Mutations in a nanobody designed against a bacterial GNAT family N-acetyltransferase

Target sequence: MKQYRIDELRPKDHEEIKAYFEERFGSSQMEGVYWIPLDPDLLDEVQAAHAECQPFYFAVVLQPTTISFEFLIRTRNRVRCDCIRYANDAQRDSIIHFADSIFETLKILT

Starting nanobody sequence: QVQLVESGGGLVQPGGSLRLSCAASGSVFGLVAEGWYRQAPGEQRESVASMNMNGQTTYADSVKGRFTISRDNAKNTVALQMNSLKPEDTAVYYCHAEGLRRLRFVDYWGQGTQVTVSS

A model of the two together, with the target as the first chain:
Amino acid sequence: MKQYRIDELRPKDHEEIKAYFEERFGSSQMEGVYWIPLDPDLLDEVQAAHAECQPFYFAVVLQPTTISFEFLIRTRNRVRCDCIRYANDAQRDSIIHFADSIFETLKILT
Amino acid sequence: QVQLVESGGGLVQPGGSLRLSCAASGSVFGLVAEGWYRQAPGEQRESVASMNMNGQTTYADSVKGRFTISRDNAKNTVALQMNSLKPEDTAVYYCHAEGLRRLRFVDYWGQGTQVTVSS
Repeated sequence: MKQYRIDELRPKDHEEIKAYFEERFGSSQMEGVYWIPLDPDLLDEVQAAHAECQPFYFAVVLQPTTISFEFLIRTRNRVRCDCIRYANDAQRDSIIHFADSIFETLKILT
Repeated sequence: QVQLVESGGGLVQPGGSLRLSCAASGSVFGLVAEGWYRQAPGEQRESVASMNMNGQTTYADSVKGRFTISRDNAKNTVALQMNSLKPEDTAVYYCHAEGLRRLRFVDYWGQGTQVTVSS
């Protein structure tokens, strides 16, 4: 599974999500893309050993009617590295809980 | 964990100034917002000022123009400059931080520092 995706966002849902992410993670250089950092104790063994690549991130992609939480875990310090890989089970569960907690807070129907 | 310690409170005359400081220690990774709340006796705790990771600030209407929040990232400190103080500003001031720990939102609070504005 490469992403956790929610379709059919209403315009007010999109506006609330955008405000929520901008207030906490700032505006991204790419419109609709937010980089969410993983704290060090959530990293896998390869990622934890790659100190120069840290911090690691996943992307949230917000479009007018959709939001995707991408499971590709990557560094912003390198384009290619063995530490760039899809989330393991613990990381994936944490990303889904992160998404669901935001939807609950904003009262978004999923 | 993040520990927050406030300093700089005290007694001041109306129209005076104080500067509060909040030192953050421990694992500061994942902090997404820092700020100040206050609570007067018999009242609920209210937001005074906040700053996100991009340095964008928000102020309560009652303090706008008089209070300024600032951050020193090298020292992991957040300060509140309080000018033109009024008796209504008398309260315990709390440092606050919101963070992500294992992708869950967590609130951290300091112990508070008393500010008293009185003749």

The site on the acetyltransferase comprised one helix bearing Tyr20 and Glu22 to Phe25, another bearing Ser94 to Ile102, and the stretch from Ile36 to Leu42, which includes the acidic Asp39 and Asp41. All structures and binding effects described here were computed, and none was tested by experiment. Numbering is sequential along each chain rather than by an antibody scheme, and all mutations were in the nanobody.

Round 1. L100M replaced a CDR3 leucine that lay against target Phe25 and Phe98. It was predicted to weaken binding, and the starting design was retained. Methionine kept these contacts and also reached target Ile36 and Pro37, so the contacts did not explain the result.

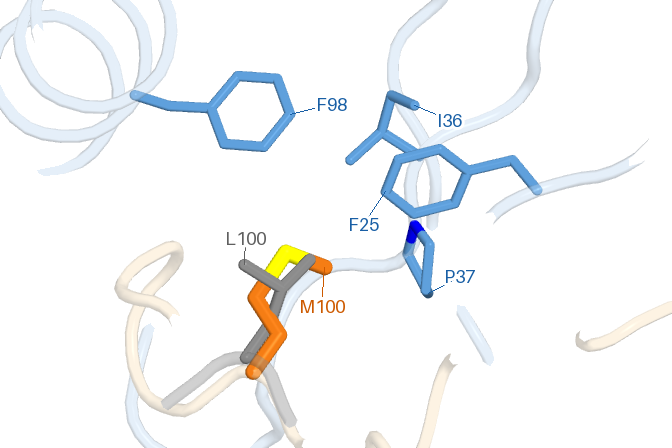
L100M with target Phe25, Ile36, Pro37 and Phe98 (old side chain gray, new one orange, target residues blue). Each close-up shows one of several predicted models, with close polar atoms joined by dashes; the text goes by what most predictions agree on, which may be fewer bonds.

Round 2. R102Y changed a CDR3 arginine that hydrogen-bonded to target Asp39 and Asp41 and formed a salt bridge with the latter. The mutation was predicted to be tolerated but was not adopted. Tyrosine kept the backbone bond to Asp39 and rested on target Asp41 and Leu42, perhaps offsetting the lost charge pair.

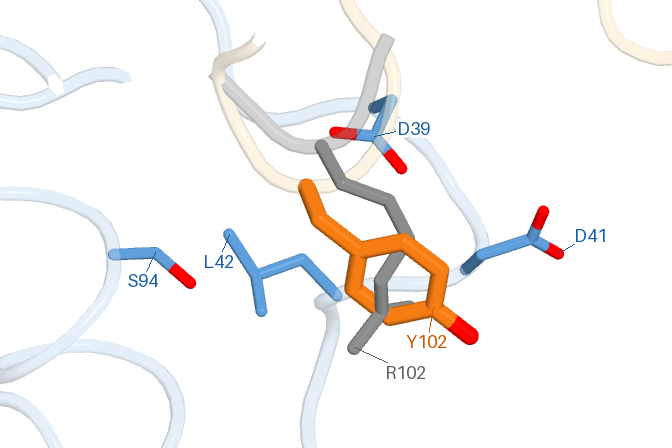
R102Y with target Asp39, Asp41, Leu42 and Ser94.

Round 3. G99L added a side chain at a CDR3 position with no persistent target contact. This was computed to be favorable and became the best design so far. Leucine made no lasting contact either, so any benefit was probably indirect, possibly from restricting a loop that glycine had left flexible.

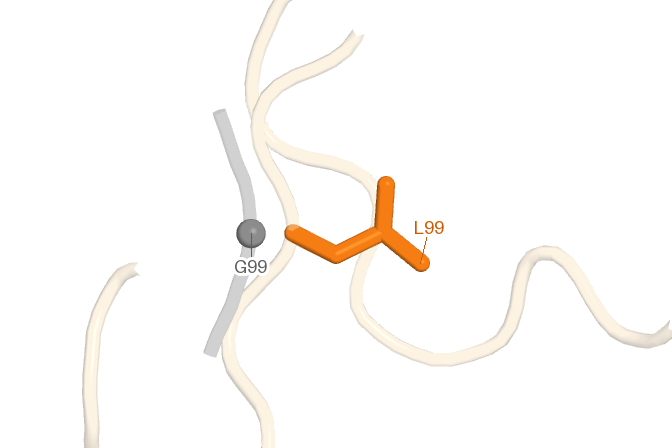
G99L, with no target residue near enough to be drawn.

Round 4. F29V shortened a CDR1 residue that covered target Pro37 to Pro40 and Pro55. The change was predicted to be damaging and was dropped. Valine only grazed Pro40 and was probably too short to engage this stretch.

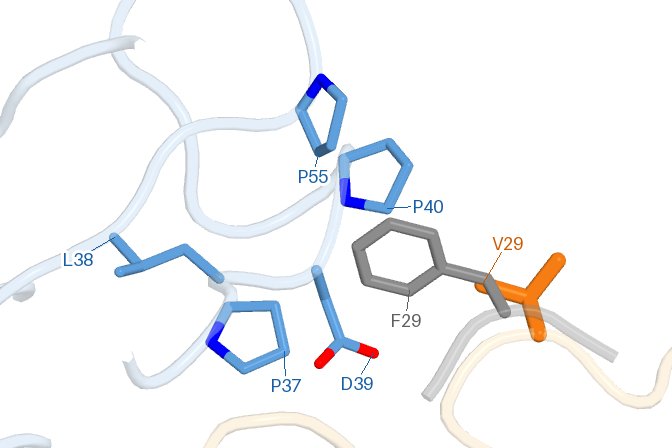
F29V with target Pro37 to Pro40 and Pro55.

Round 5. E98D shortened a CDR3 glutamate that, in this design, only brushed target Arg24. Predicted binding was essentially unchanged, and glutamate stayed. Aspartate had no stable contact, but it preserved the charge and apparently gave up little.

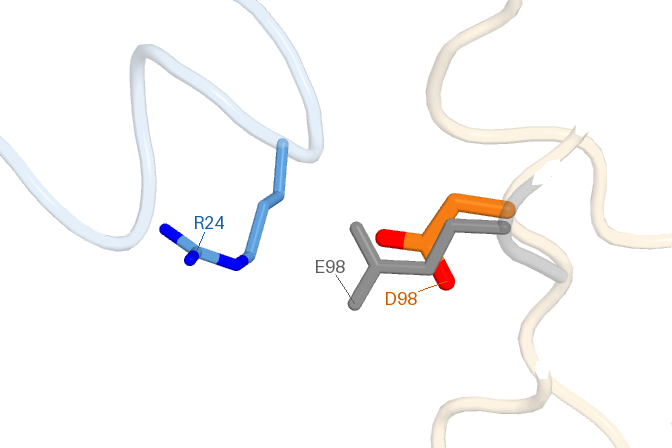
E98D with target Arg24.

Round 6. A33R replaced a CDR1 alanine that had no regular contact with the target. It was predicted to strengthen binding greatly, giving a new best design so far. Arginine lay along target Glu23 and Arg24 and formed a salt bridge with Glu23, while binder Asn52 gained a hydrogen bond to the backbone of target Glu22. These gains evidently outweighed any repulsion from Arg24.

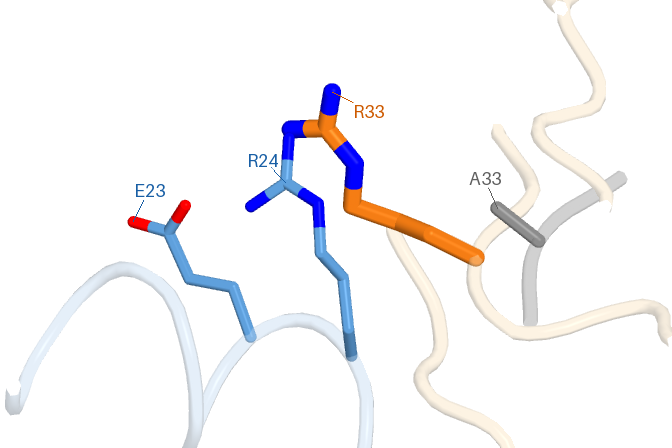
A33R with target Glu23 and Arg24.

Round 7. L100P put proline in place of the leucine contacting target Phe25 and Phe98. The mutation was computed to be unfavorable and was discarded. Proline touched target Asp39 instead, and the salt bridges of binder Arg33 and Arg102 disappeared. It probably both uncovered the aromatic surface and distorted the loop.

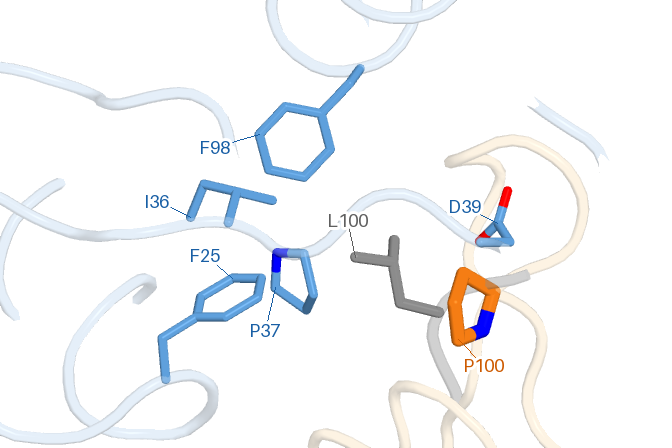
L100P with target Phe25, Ile36, Pro37, Asp39 and Phe98.

Round 8. V32W and N52Q were made together. Binder Val32 had contacted target Arg24 and Phe25, while Asn52 in CDR2 had touched target Glu23 and Arg24 and bonded to the Glu22 backbone. The pair was predicted to be highly damaging and was rejected. Tryptophan lay on Glu23 and Arg24, glutamine scarcely reached Glu23, and binder Arg33 lost its packing there. The larger side chains may have crowded the helix, although their effects could not be separated.

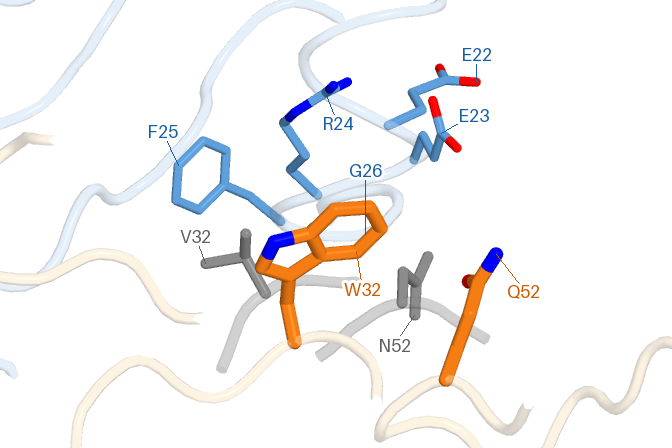
V32W and N52Q with target Glu22 to Gly26.

Round 9. E98S and L100F altered the glutamate, now salt-bridged to target Arg24, and the leucine on target Phe25 and Phe98. Together they were predicted to weaken binding sharply, and neither was kept. Serine lost contact, whereas phenylalanine kept the aromatic partners and added target Ile36 and Pro37. Either the missing charge or the added bulk could have been responsible.

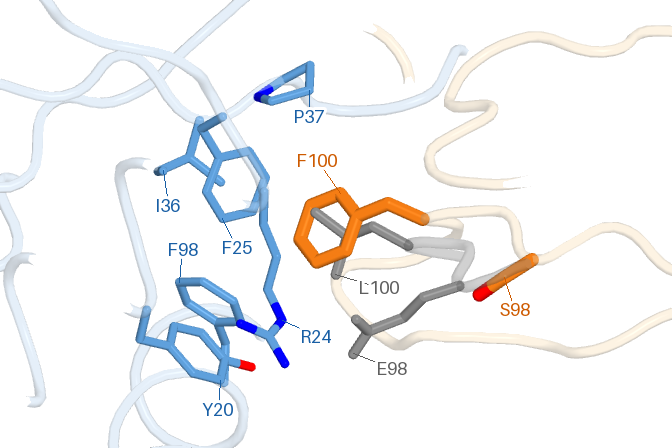
E98S and L100F with target Tyr20, Arg24, Phe25, Ile36, Pro37 and Phe98.

Round 10. R33E reversed the charge paired with target Glu23, and Q56N shortened a CDR2 residue bonded to the backbone of target Ser27. Computed to be very unfavorable, the combination was set aside. Glutamate put like charge beside Glu23, and asparagine made no sustained contact. Repulsion was a plausible cause, but Q56N may have contributed.

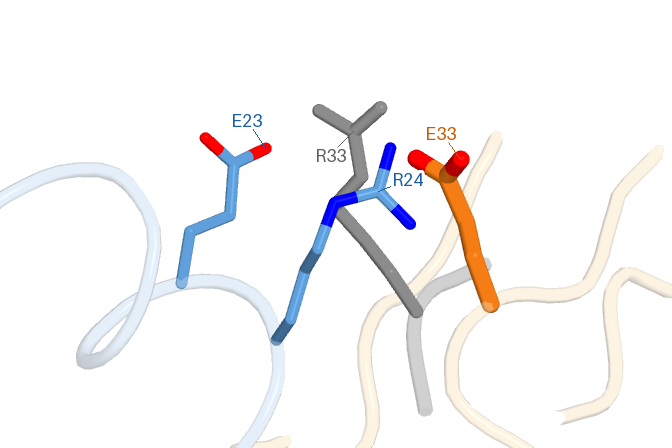
R33E with target Glu23 and Arg24.

Round 11. R33P and R104N removed the arginine on target Glu23 and Arg24 and a CDR3 arginine resting on target His97. The double mutation was predicted to be severely damaging and was not retained. The model gave no reliable binding position, so new contacts could not be assigned, nor the effect attributed to either change.

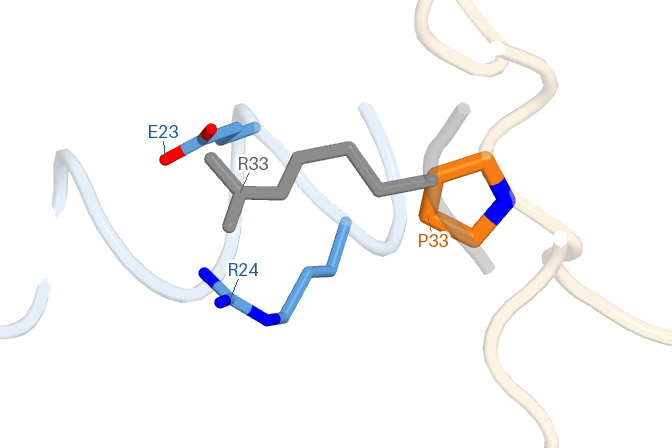
R33P with target Glu23 and Arg24.

Round 12. L103V shortened a CDR3 leucine seated among target Leu38, Leu42, Phe58, Ser94, Ile95 and Phe98. Binding was predicted to weaken markedly, so leucine remained. Valine touched target Ser94, His97 and Phe98 and made a backbone hydrogen bond to Ser101. It apparently could not reach the rest of this largely hydrophobic pocket.

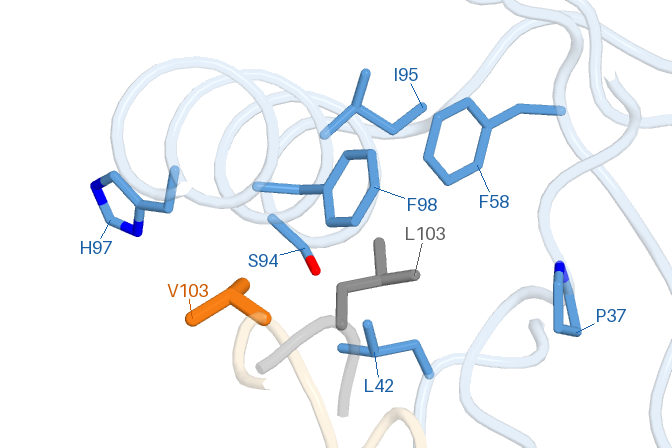
L103V with target Leu42, Phe58, Ser94, Ile95, His97 and Phe98.

Round 13. L100M again replaced the leucine on target Phe25 and Phe98, now alongside G99L and A33R. Here it was predicted to be tolerated, though it was not carried forward. Methionine again added target Ile36 and Pro37, while binder Arg33 lost its salt bridge. The difference from round 1 suggested that the surrounding sequence mattered, but the wider contact brought no predicted gain in either case.

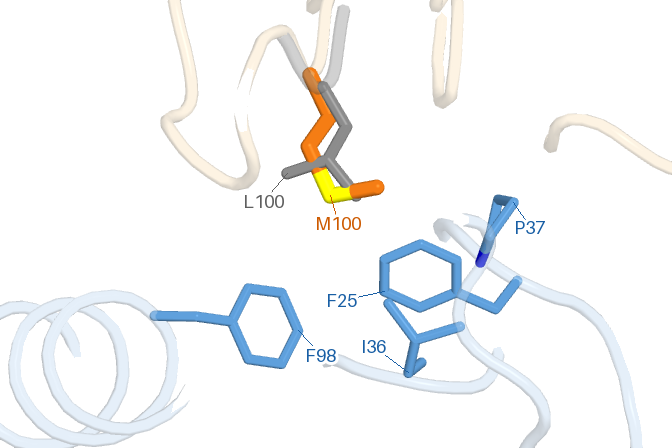
L100M with target Phe25, Ile36, Pro37 and Phe98.

Round 14. E98L exchanged the glutamate paired with target Arg24 for a hydrophobic residue. The result was computed to be strongly unfavorable, and the mutation was dropped. Leucine found no lasting partner, and binder Arg33 lost its packing on target Glu23 and Arg24. A negative charge here may help the binder and target arginines sit close together, consistent with the earlier tolerance of aspartate.

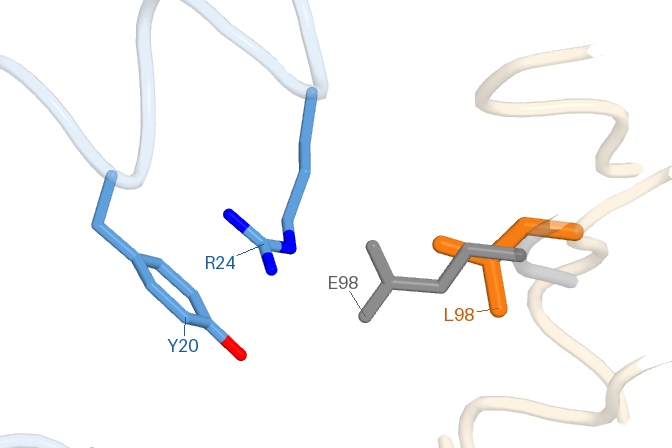
E98L with target Tyr20 and Arg24.

Round 15. L103A truncated the leucine in the pocket lined by target Leu42, Phe58, Ile95 and Phe98. This was predicted to be damaging and was not kept. Alanine reached only target His97 and Phe98, probably leaving the pocket unfilled. The contacts did not show why it fared less badly than valine.

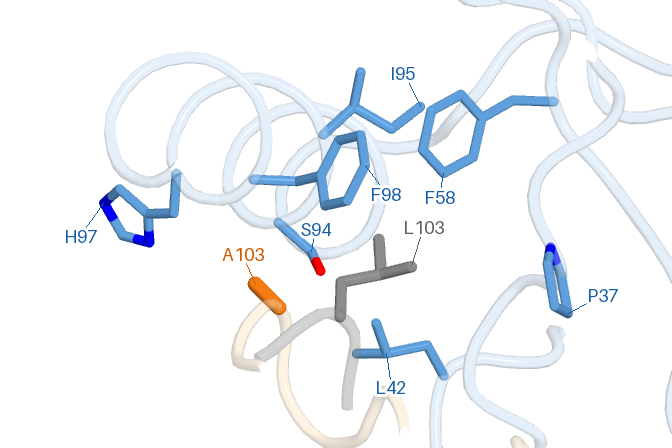
L103A with target Leu42, Phe58, Ser94, Ile95, His97 and Phe98.

Round 16. F105Y added a hydroxyl to a CDR3 ring surrounded by target Tyr20, Arg24, Phe25, Phe98 and Ile102. It was predicted to weaken binding substantially and was rejected. Tyrosine hydrogen-bonded to Tyr20 but lost Phe25 and Ile102. Accommodating a polar group in this mostly nonpolar recess probably cost more than the bond returned.

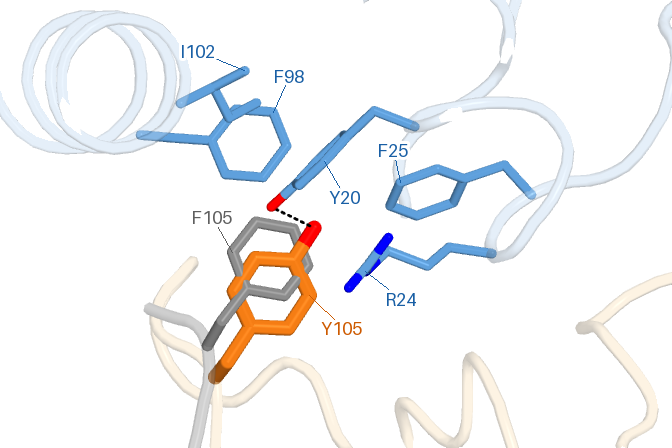
F105Y with target Tyr20, Arg24, Phe25, Phe98 and Ile102.

Round 17. F29R and N52G replaced the phenylalanine, now on target Asp39 and Pro40, and the asparagine contacting target Glu22 to Arg24. The pair was predicted to be advantageous and became the best design so far. Arginine formed a salt bridge with Asp39. Glycine hardly touched the helix, but binder Gln56 gained hydrogen bonds to the backbone of target Glu22 and Glu23, and binder Thr58 met Glu23. The new charge pair, a closer approach of CDR2, or both may have helped.

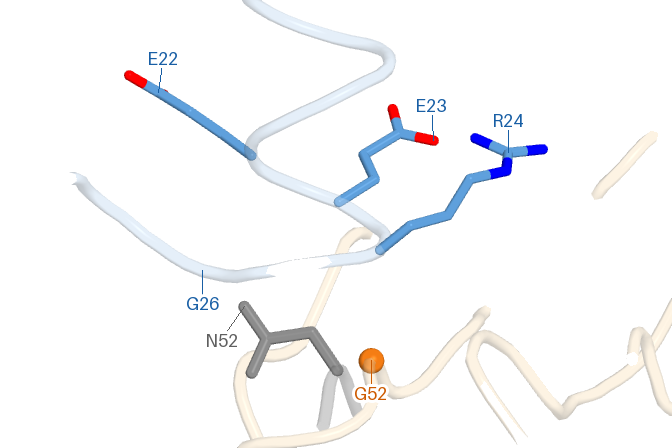
N52G with target Glu22, Glu23, Arg24 and Gly26.

The best design overall carried F29R, A33R, N52G and G99L. It was predicted to bind much more strongly than the starting nanobody, and its interface was modeled with confidence.

Final sequence: QVQLVESGGGLVQPGGSLRLSCAASGSVRGLVREGWYRQAPGEQRESVASMGMNGQTTYADSVKGRFTISRDNAKNTVALQMNSLKPEDTAVYYCHAELLRRLRFVDYWGQGTQVTVSS

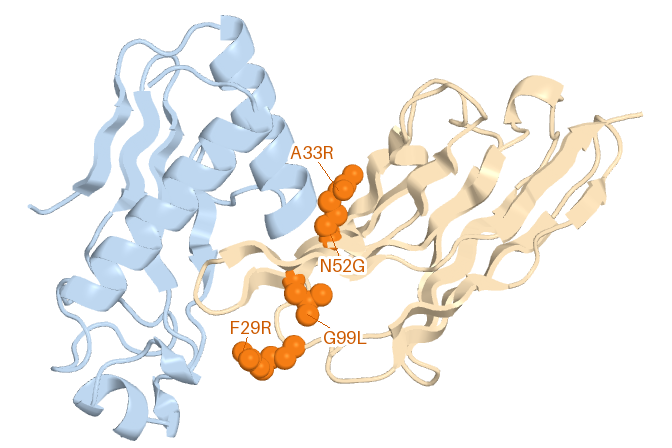
The final complex, with the target in pale blue, the nanobody in pale orange and the mutated side chains as orange spheres.

Overall, the predictions favored a hydrophobic CDR3 core flanked by complementary charges. On the binder, Leu103 filled the pocket at target Leu42, Phe58 and Ile95, while Leu100 and Phe105 flanked target Phe98. Arginine at binder position 33 suited target Glu23, and an acidic residue at 98 suited target Arg24. Binder Arg102 paired with target Asp41, although tyrosine served about as well. Leucine was preferred to glycine at 99 despite making no steady contact. Arginine at 29, facing target Asp39, and glycine at 52 were supported only as a pair.

The predictions argued against smaller side chains at binder position 103, valine at 29, proline at 100, a hydroxyl on the ring at 105 and loss of the charge at 98. They also disfavored enlarging 32 and 52 together, and both combinations that removed Arg33.